Changing an antibody Fv against a DUF3144 domain-containing protein

The target, a DUF3144 domain-containing protein from Alphaproteobacteria: MPDDIDNLNRKSRRAAAKTEGALDTMAFLKLADKFIDVANRENRNIKASDVHMAFLFAAARYNAHVAKNVLDVDNHEVFVKEMAEQYKEMLRQHLGDESLEPKQEKPAAKPSKPEDFLAD

The starting Fv, with heavy and light chains each numbered sequentially: VH: EVQLVESGGGLVQPGGSLRLSCAASGFKLALHVIHWVRQAPGKGLEWVASIAPFLDSTSYADSVKGRFTISADTSKNTAYLQMNSLRAEDTAVYYCARHDFAIPTVDDDSPIYNTTYWGQGTLVTVSS VL: DIQMTQSPSSLSASVGDRVTITCRASQSIDDDLAWYQQKPGKAPKLLIYSADKLQSGVPSRFSGSRSGTDFTLTISSLQPEDFATYYCQQLESDRATFGQGTKVEIK

Modelled complex:
Amino acid sequence: MPDDIDNLNRKSRRAAAKTEGALDTMAFLKLADKFIDVANRENRNIKASDVHMAFLFAAARYNAHVAKNVLDVDNHEVFVKEMAEQYKEMLRQHLGDESLEPKQEKPAAKPSKPEDFLAD
Amino acid sequence: EVQLVESGGGLVQPGGSLRLSCAASGFKLALHVIHWVRQAPGKGLEWVASIAPFLDSTSYADSVKGRFTISADTSKNTAYLQMNSLRAEDTAVYYCARHDFAIPTVDDDSPIYNTTYWGQGTLVTVSS
Amino acid sequence: DIQMTQSPSSLSASVGDRVTITCRASQSIDDDLAWYQQKPGKAPKLLIYSADKLQSGVPSRFSGSRSGTDFTLTISSLQPEDFATYYCQQLESDRATFGQGTKVEIK
Repeated sequence: MPDDIDNLNRKSRRAAAKTEGALDTMAFLKLADKFIDVANRENRNIKASDVHMAFLFAAARYNAHVAKNVLDVDNHEVFVKEMAEQYKEMLRQHLGDESLEPKQEKPAAKPSKPEDFLAD
Repeated sequence: EVQLVESGGGLVQPGGSLRLSCAASGFKLALHVIHWVRQAPGKGLEWVASIAPFLDSTSYADSVKGRFTISADTSKNTAYLQMNSLRAEDTAVYYCARHDFAIPTVDDDSPIYNTTYWGQGTLVTVSS
Repeated sequence: DIQMTQSPSSLSASVGDRVTITCRASQSIDDDLAWYQQKPGKAPKLLIYSADKLQSGVPSRFSGSRSGTDFTLTISSLQPEDFATYYCQQLESDRATFGQGTKVEIK
């Protein structure tokens, strides 16, 4: 009977959802790659210094949506603190990755923008 | 420069154990997937195990599951492959590798450098 | 596991020949396939990533293509340095399996 087949499919889908509760490693990295591909496309016409700030803005907006509407986070400031610490650690580690530097000698440093917030 | 260096290979009797090391330099392995890949003499490449420390995730080929354990010590920037209950068919050169998926471009048409890094390999021989 | 069936297992060719090597995935892997070249005693060298993207520094005579679950590495005009063994690898999952390899030999 079709009902028996439908019941088996329902049980199979619930088991798959249980085992698929977390994104596997390669799926996570490929998802991150898709976002970087978008940034690379925009960089053809927009400076990287503008692209990376738009990227950061978008991440904050999306993560706020997830916190409010998907995760039902009780304490927003705890969430902000935890997300900020995770981002800082990832940023520090990626800044130490020498594969993000070209193999050829870099040109002499270009003049910096007039304002550097670290220079008070 | 990004480098991976394997060590710990050698001659061991069947049923014995070895621990291989993959020392990373030029990057922090905590945010990367590290793979062990082996190649038996005259044979092809075989994926063995993977670790992603940032996701607390490991995976193993069926041929080694239950006998091999991949791990990482991020404070030493080193991945390990603990190999127990070794068999003759485990005889191979063992490589560690890093594979990048997302390579950014910035303001320059210069080619993005290497997206995959391999160590030199370390030989494991399982023989009586 | 996703099985990668690579063919042929070996081939003989002359300098200047067009060489085609194929891999078939046992299930969909999107474009998540890499091609490697390996010479004796050396670690594999990446040629193609994401099915059809040429790695920096690899000669343009190498190309990759995809049709469904069938993937092809093409060498448009074989050169003496191209005699090697070639492998495909799927990267759809962290169980990143390889094809069996194709040895390209001089005729």

All structures here are predicted, and every binding outcome is computed from them rather than measured.

1. Q: Heavy Gly26 makes a backbone hydrogen bond with target Glu98, and heavy Ala52 rests against target Thr25. Should leucine in place of Gly26, with asparagine in place of Ala52, be considered a predicted gain-of-binding variant? A: No, it is predicted to lose binding, so the starting design remains the template. No reliable pose emerges, leaving the cause unclear.

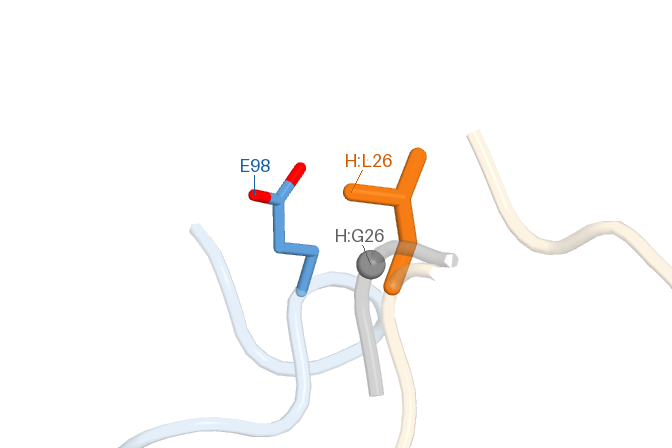
Leucine (orange) in place of heavy Gly26 (gray), with target Glu98 (blue). In every panel, a dashed line is a polar contact in that particular model; only those that persist from model to model count as bonds in the text.

2. Q: Heavy His32 hydrogen-bonds to target Asp97, while light Ser93 grazes target Asp24, Met26 and Lys30. If we introduce tyrosine in place of His32 and threonine in place of Ser93, should we expect improvement? A: Yes, improvement is expected, and both changes enter the template. Tyr32 keeps the hydrogen bond and also leans against Asp97, while Thr93 stays peripheral. The larger ring may fill this site better.

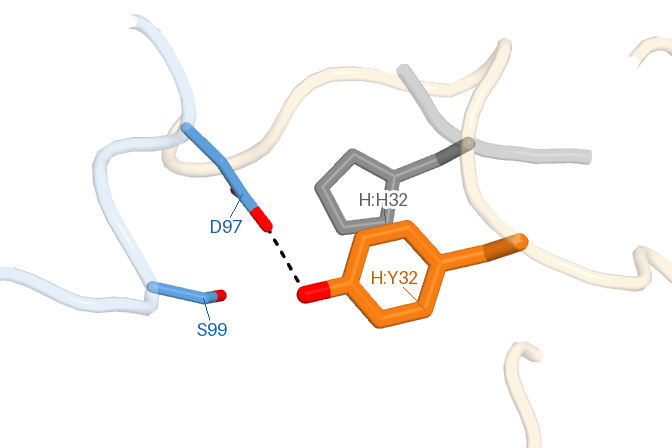
Tyrosine in place of heavy His32, with target Asp97 and Ser99.

3. Q: Heavy Tyr32 holds target Asp97, and heavy Ser57 hydrogen-bonds to target Thr25. How does lysine in place of Tyr32, with alanine in place of Ser57, alter recognition? A: Predicted recognition worsens, and the template stays. The pose is too uncertain to read, but losing the ring or the serine hydroxyl could be responsible.

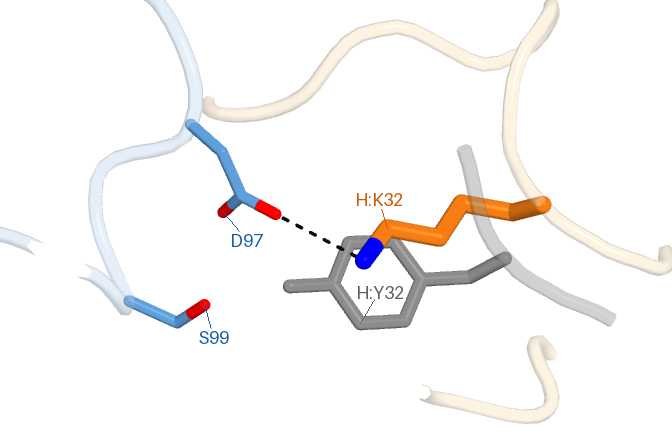
Lysine in place of heavy Tyr32, with target Asp97 and Ser99.

4. Q: Heavy Gly26 makes backbone hydrogen bonds to target Glu98 and Ser99, and light Asp32 forms a salt bridge with target Lys30. Could you tell me whether glutamate in place of Gly26, with serine in place of Asp32, is likely to hurt? A: No, the predicted interaction stays about the same, and neither is kept. In a shifted pose, Glu26 sits near the like-charged Glu98. Ser32 hydrogen-bonds to Lys30, perhaps making up for the salt bridge.

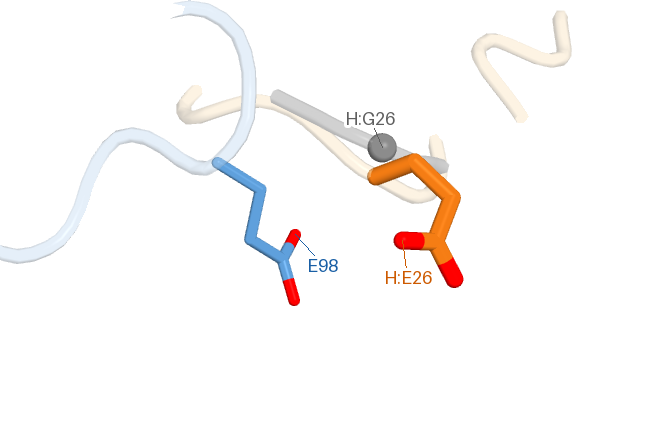
Glutamate in place of heavy Gly26, with target Glu98.

5. Q: Heavy Ser57 hydrogen-bonds to target Thr25, and heavy Tyr113 lies against target Lys103. Would predicted binding be weaker with lysine in place of Ser57 and phenylalanine in place of Tyr113? A: No, better binding is predicted, and both are carried forward. The pose moves: Lys57 forms a salt bridge with target Asp24, and Phe113 settles against target Leu29, Lys30 and Asp33. Either the charge pairing or the nonpolar ring against the helix could explain the gain.

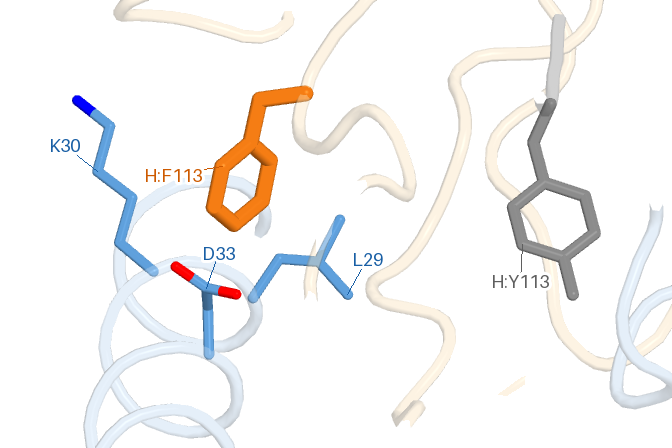
Phenylalanine in place of heavy Tyr113, with target Leu29, Lys30 and Asp33 and the old binder laid onto the new pose.

6. Q: Heavy Lys28 lies along target Gly96 and Asp97, with a backbone hydrogen bond to the latter, while heavy Ile103 brushes target Ser99 and Leu100. What happens to predicted affinity with tyrosine in place of Lys28 and leucine in place of Ile103? A: Predicted affinity falls, so neither is kept. The binder shifts, putting Tyr28 against target Gln93 and Gly96, and Leu103 against Ser99. Losing a positive side chain and its hold on Asp97 may be the cost.

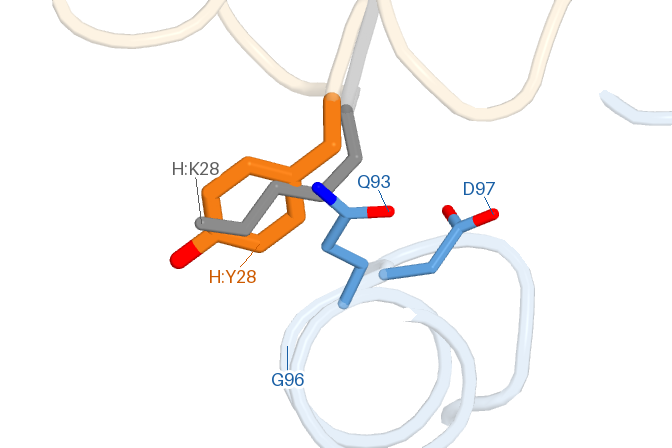
Tyrosine in place of heavy Lys28, with target Gln93, Gly96 and Asp97 and the old binder laid onto the new pose.

7. Q: Heavy Tyr32 bonds to target Asp97, and heavy Phe54 nestles against target Phe28 and Leu29. Should glycine in place of Tyr32, with arginine in place of Phe54, count as a predicted gain-of-binding variant? A: No, a large loss is predicted, and the template stands. There is no dependable pose, though removing two aromatic contacts at once is a plausible cause.

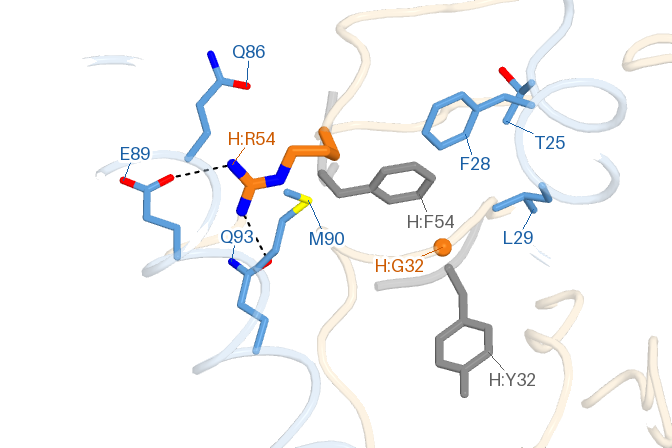
Arginine in place of heavy Phe54 and glycine in place of heavy Tyr32, with target residues including Phe28, Leu29 and Met90.

8. Q: Heavy Ile103 only skims target Ser99 and Leu100, while light Asp94 hydrogen-bonds to target Thr25 and touches target Met26. If we introduce arginine in place of Ile103 and serine in place of Asp94, should we expect improvement? A: Yes, improvement is expected, and both join the template. Arg103 hydrogen-bonds to the backbone of target Ser99 and Glu101, and Ser94 to target Asp24. Arginine's several donors probably suit these backbone oxygens, although its contribution is not isolated.

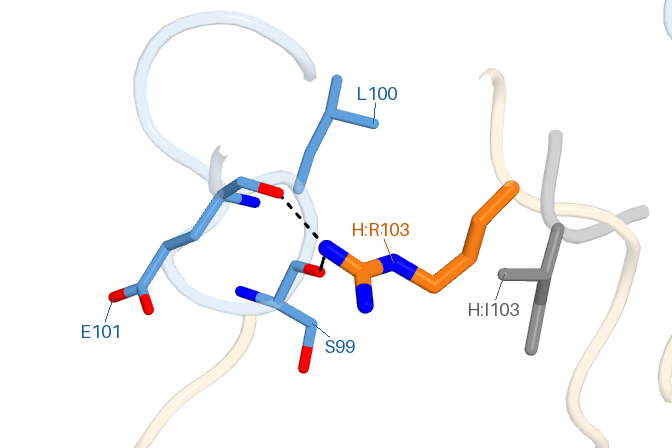
Arginine in place of heavy Ile103, with target Ser99, Leu100 and Glu101.

9. Q: Heavy Phe54 covers target Phe28 and Leu29, and heavy Arg103 bonds to target Ser99 and Glu101. How does isoleucine in place of Phe54, with lysine in place of Arg103, alter recognition? A: Predicted recognition worsens, and both are dropped. In an altered pose, Ile54 meets target Met90 instead. Lys103 keeps Ser99 and gains a backbone bond to target Asn40, but loses Glu101. Side-chain shape may matter here beyond hydrophobicity or charge.

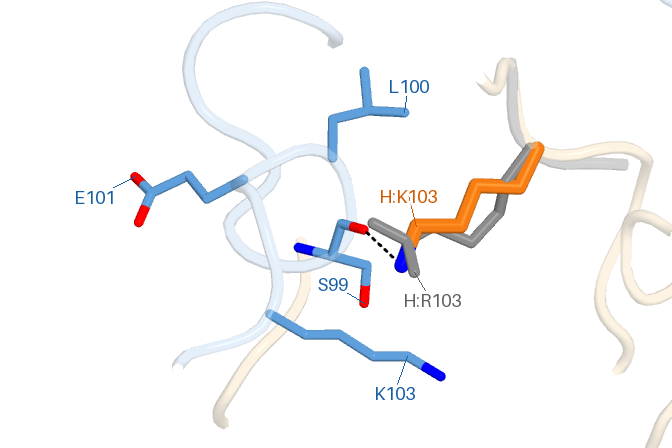
Lysine in place of heavy Arg103, with target Ser99, Leu100, Glu101 and Lys103.

10. Q: Heavy Phe54 sits on target Phe28 and Leu29, whereas heavy Tyr117 has no lasting contact. Is arginine in place of Phe54, with asparagine in place of Tyr117, likely to hurt? A: Yes, it is predicted to hurt, and the template is retained. Arg54 lies against target Met90, and Asn117 makes no stable contact either. Leaving the hydrophobic patch is the likelier cause.

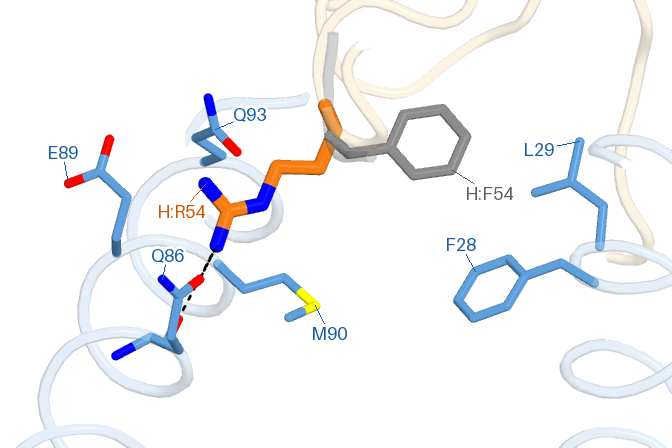
Arginine in place of heavy Phe54, with target residues including Phe28, Leu29 and Met90.

11. Q: Heavy Lys28 engages target Gly96 and Asp97, and heavy Ala30 just reaches target Gln93. Would predicted binding be weaker with arginine in place of Lys28 and serine in place of Ala30? A: No, comparable binding is predicted, and the template is unchanged. Arg28 reproduces the lysine's contacts, and Ser30 adds a hydrogen bond to Gln93, which may be worth little more than the bonds to water it replaces.

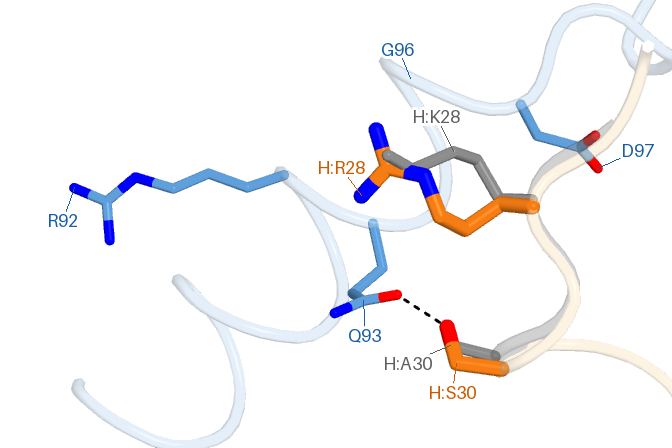
Arginine in place of heavy Lys28 and serine in place of heavy Ala30, with target Arg92, Gln93, Gly96 and Asp97.

12. Q: Heavy Lys28 contacts target Gly96 and Asp97, heavy Ala102 makes a backbone hydrogen bond to target Asp33, and light Ser94 bonds to target Asp24. What happens to predicted affinity with arginine in place of Lys28, proline in place of Ala102 and aspartate in place of Ser94? A: Predicted affinity rises, and all three are adopted. Arg28 adds a bond to the Gly96 backbone, and Asp94 returns to target Thr25 despite the like-charged Asp24 nearby. Pro102 loses Asp33, but heavy Phe101 and Pro104 now reach target Ile36. Proline may reshape the loop favorably, though no single change can be credited.

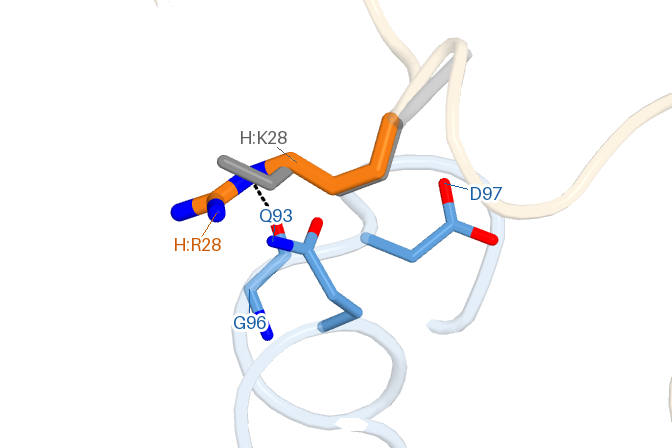
Arginine in place of heavy Lys28, with target Gln93, Gly96 and Asp97.

13. Q: Heavy Phe101 touches target Leu29 and Ile36, heavy Phe113 touches target Met26, Leu29 and Lys30, and light Glu92 forms a salt bridge with Lys30. Do glutamine in place of Phe101, tyrosine in place of Phe113 and phenylalanine in place of Glu92 make a predicted gain-of-binding variant? A: No, the predicted effect is neutral, and none is kept. Gln101 and Phe92 make only faint contact, while Tyr113 stays on Lys30 and hydrogen-bonds to target Asp33. The contacts do not readily explain why the losses cost so little.

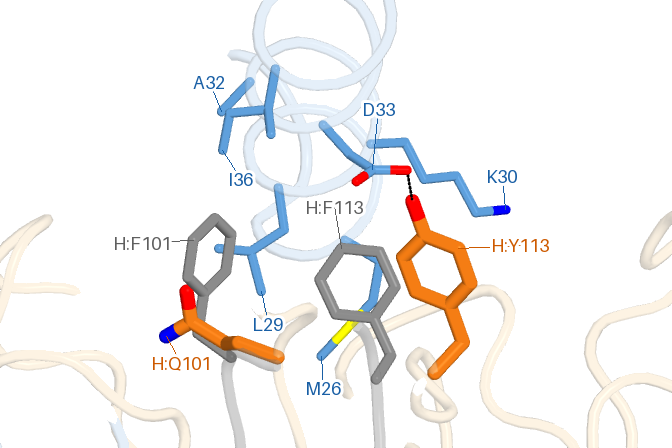
Tyrosine in place of heavy Phe113 and glutamine in place of heavy Phe101, with target residues including Leu29, Lys30, Asp33 and Ile36.

14. Q: Heavy Phe27 grazes target Asp97, Glu98 and Ser99, and heavy Arg28 bonds to target Gly96 and Asp97. If we introduce tyrosine in place of Phe27 and histidine in place of Arg28, should we expect improvement? A: No, expect a steep decline, and both are discarded. Tyr27 hardly reaches Asp97, and His28 rests on target Gln93 instead. The shorter, mostly neutral histidine probably cannot reproduce arginine's hold.

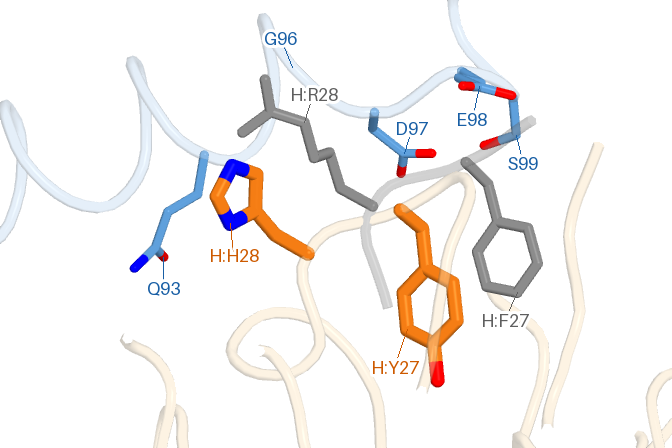
Histidine in place of heavy Arg28 and tyrosine in place of heavy Phe27, with target Gln93, Gly96, Asp97, Glu98 and Ser99.

15. Q: Heavy Tyr32 leans on and bonds to target Asp97, and heavy Val106 touches target Asn43. How does threonine in place of Tyr32, with glutamate in place of Val106, alter recognition? A: Predicted recognition worsens sharply, and the template stays. The pose slips: Thr32 has no lasting contact, Glu106 only brushes Asn43 and target Arg44, and heavy Arg28 loses Gly96. Threonine is probably too short to replace the ring.

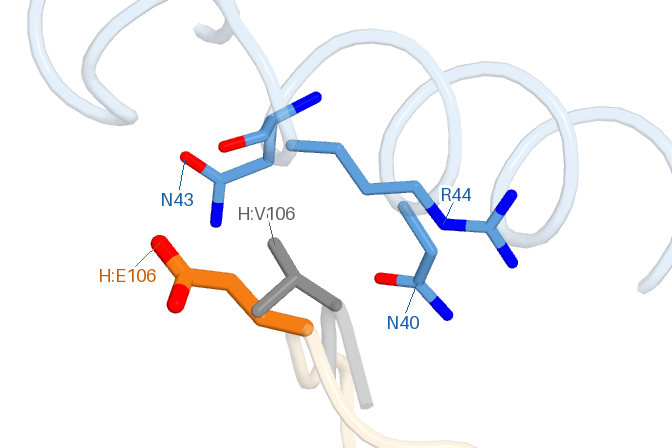
Glutamate in place of heavy Val106, with target Asn40, Asn43 and Arg44.

The best design is variant 12, predicted to bind far better than the start, with a moderately confident interface. It carries heavy Arg28, Tyr32, Lys57, Pro102, Arg103 and Phe113, and light Thr93: VH: EVQLVESGGGLVQPGGSLRLSCAASGFRLALYVIHWVRQAPGKGLEWVASIAPFLDKTSYADSVKGRFTISADTSKNTAYLQMNSLRAEDTAVYYCARHDFPRPTVDDDSPIFNTTYWGQGTLVTVSS VL: DIQMTQSPSSLSASVGDRVTITCRASQSIDDDLAWYQQKPGKAPKLLIYSADKLQSGVPSRFSGSRSGTDFTLTISSLQPEDFATYYCQQLETDRATFGQGTKVEIK

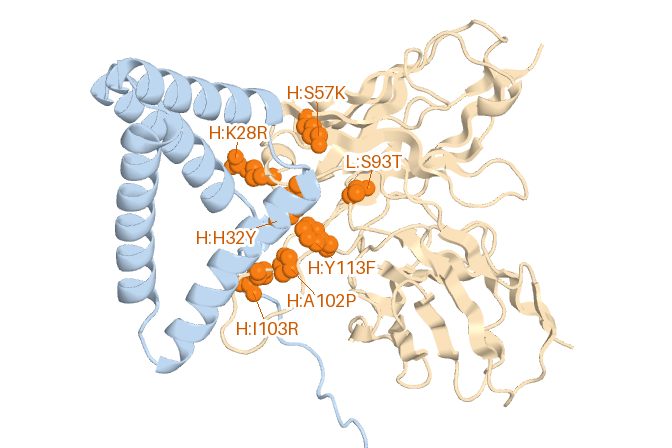
The final complex, with the target pale blue, the binder pale orange and side chains that differ from the start as orange spheres.

What does this target want? Since changes always come together, each preference is an inference. Around target Gly96 and Asp97, the predictions favor tyrosine at heavy 32 and a long positive side chain, arginine or lysine, at heavy 28. They favor phenylalanine at heavy 54 for target Phe28 and Leu29, and arginine at heavy 103 for the backbone of target Ser99 and Glu101.

Heavy Phe101 and Phe113 cover the helix from target Met26 to Ile36, and light Asp32 and Glu92 pair with target Lys30, but these positions appear more tolerant. Heavy Lys57 arrives with a predicted gain, although its salt bridge is not evident in the final model.

The predictions advise against lysine, glycine or threonine at heavy 32, tyrosine or histidine at heavy 28, arginine or isoleucine at heavy 54, and leucine or lysine at heavy 103.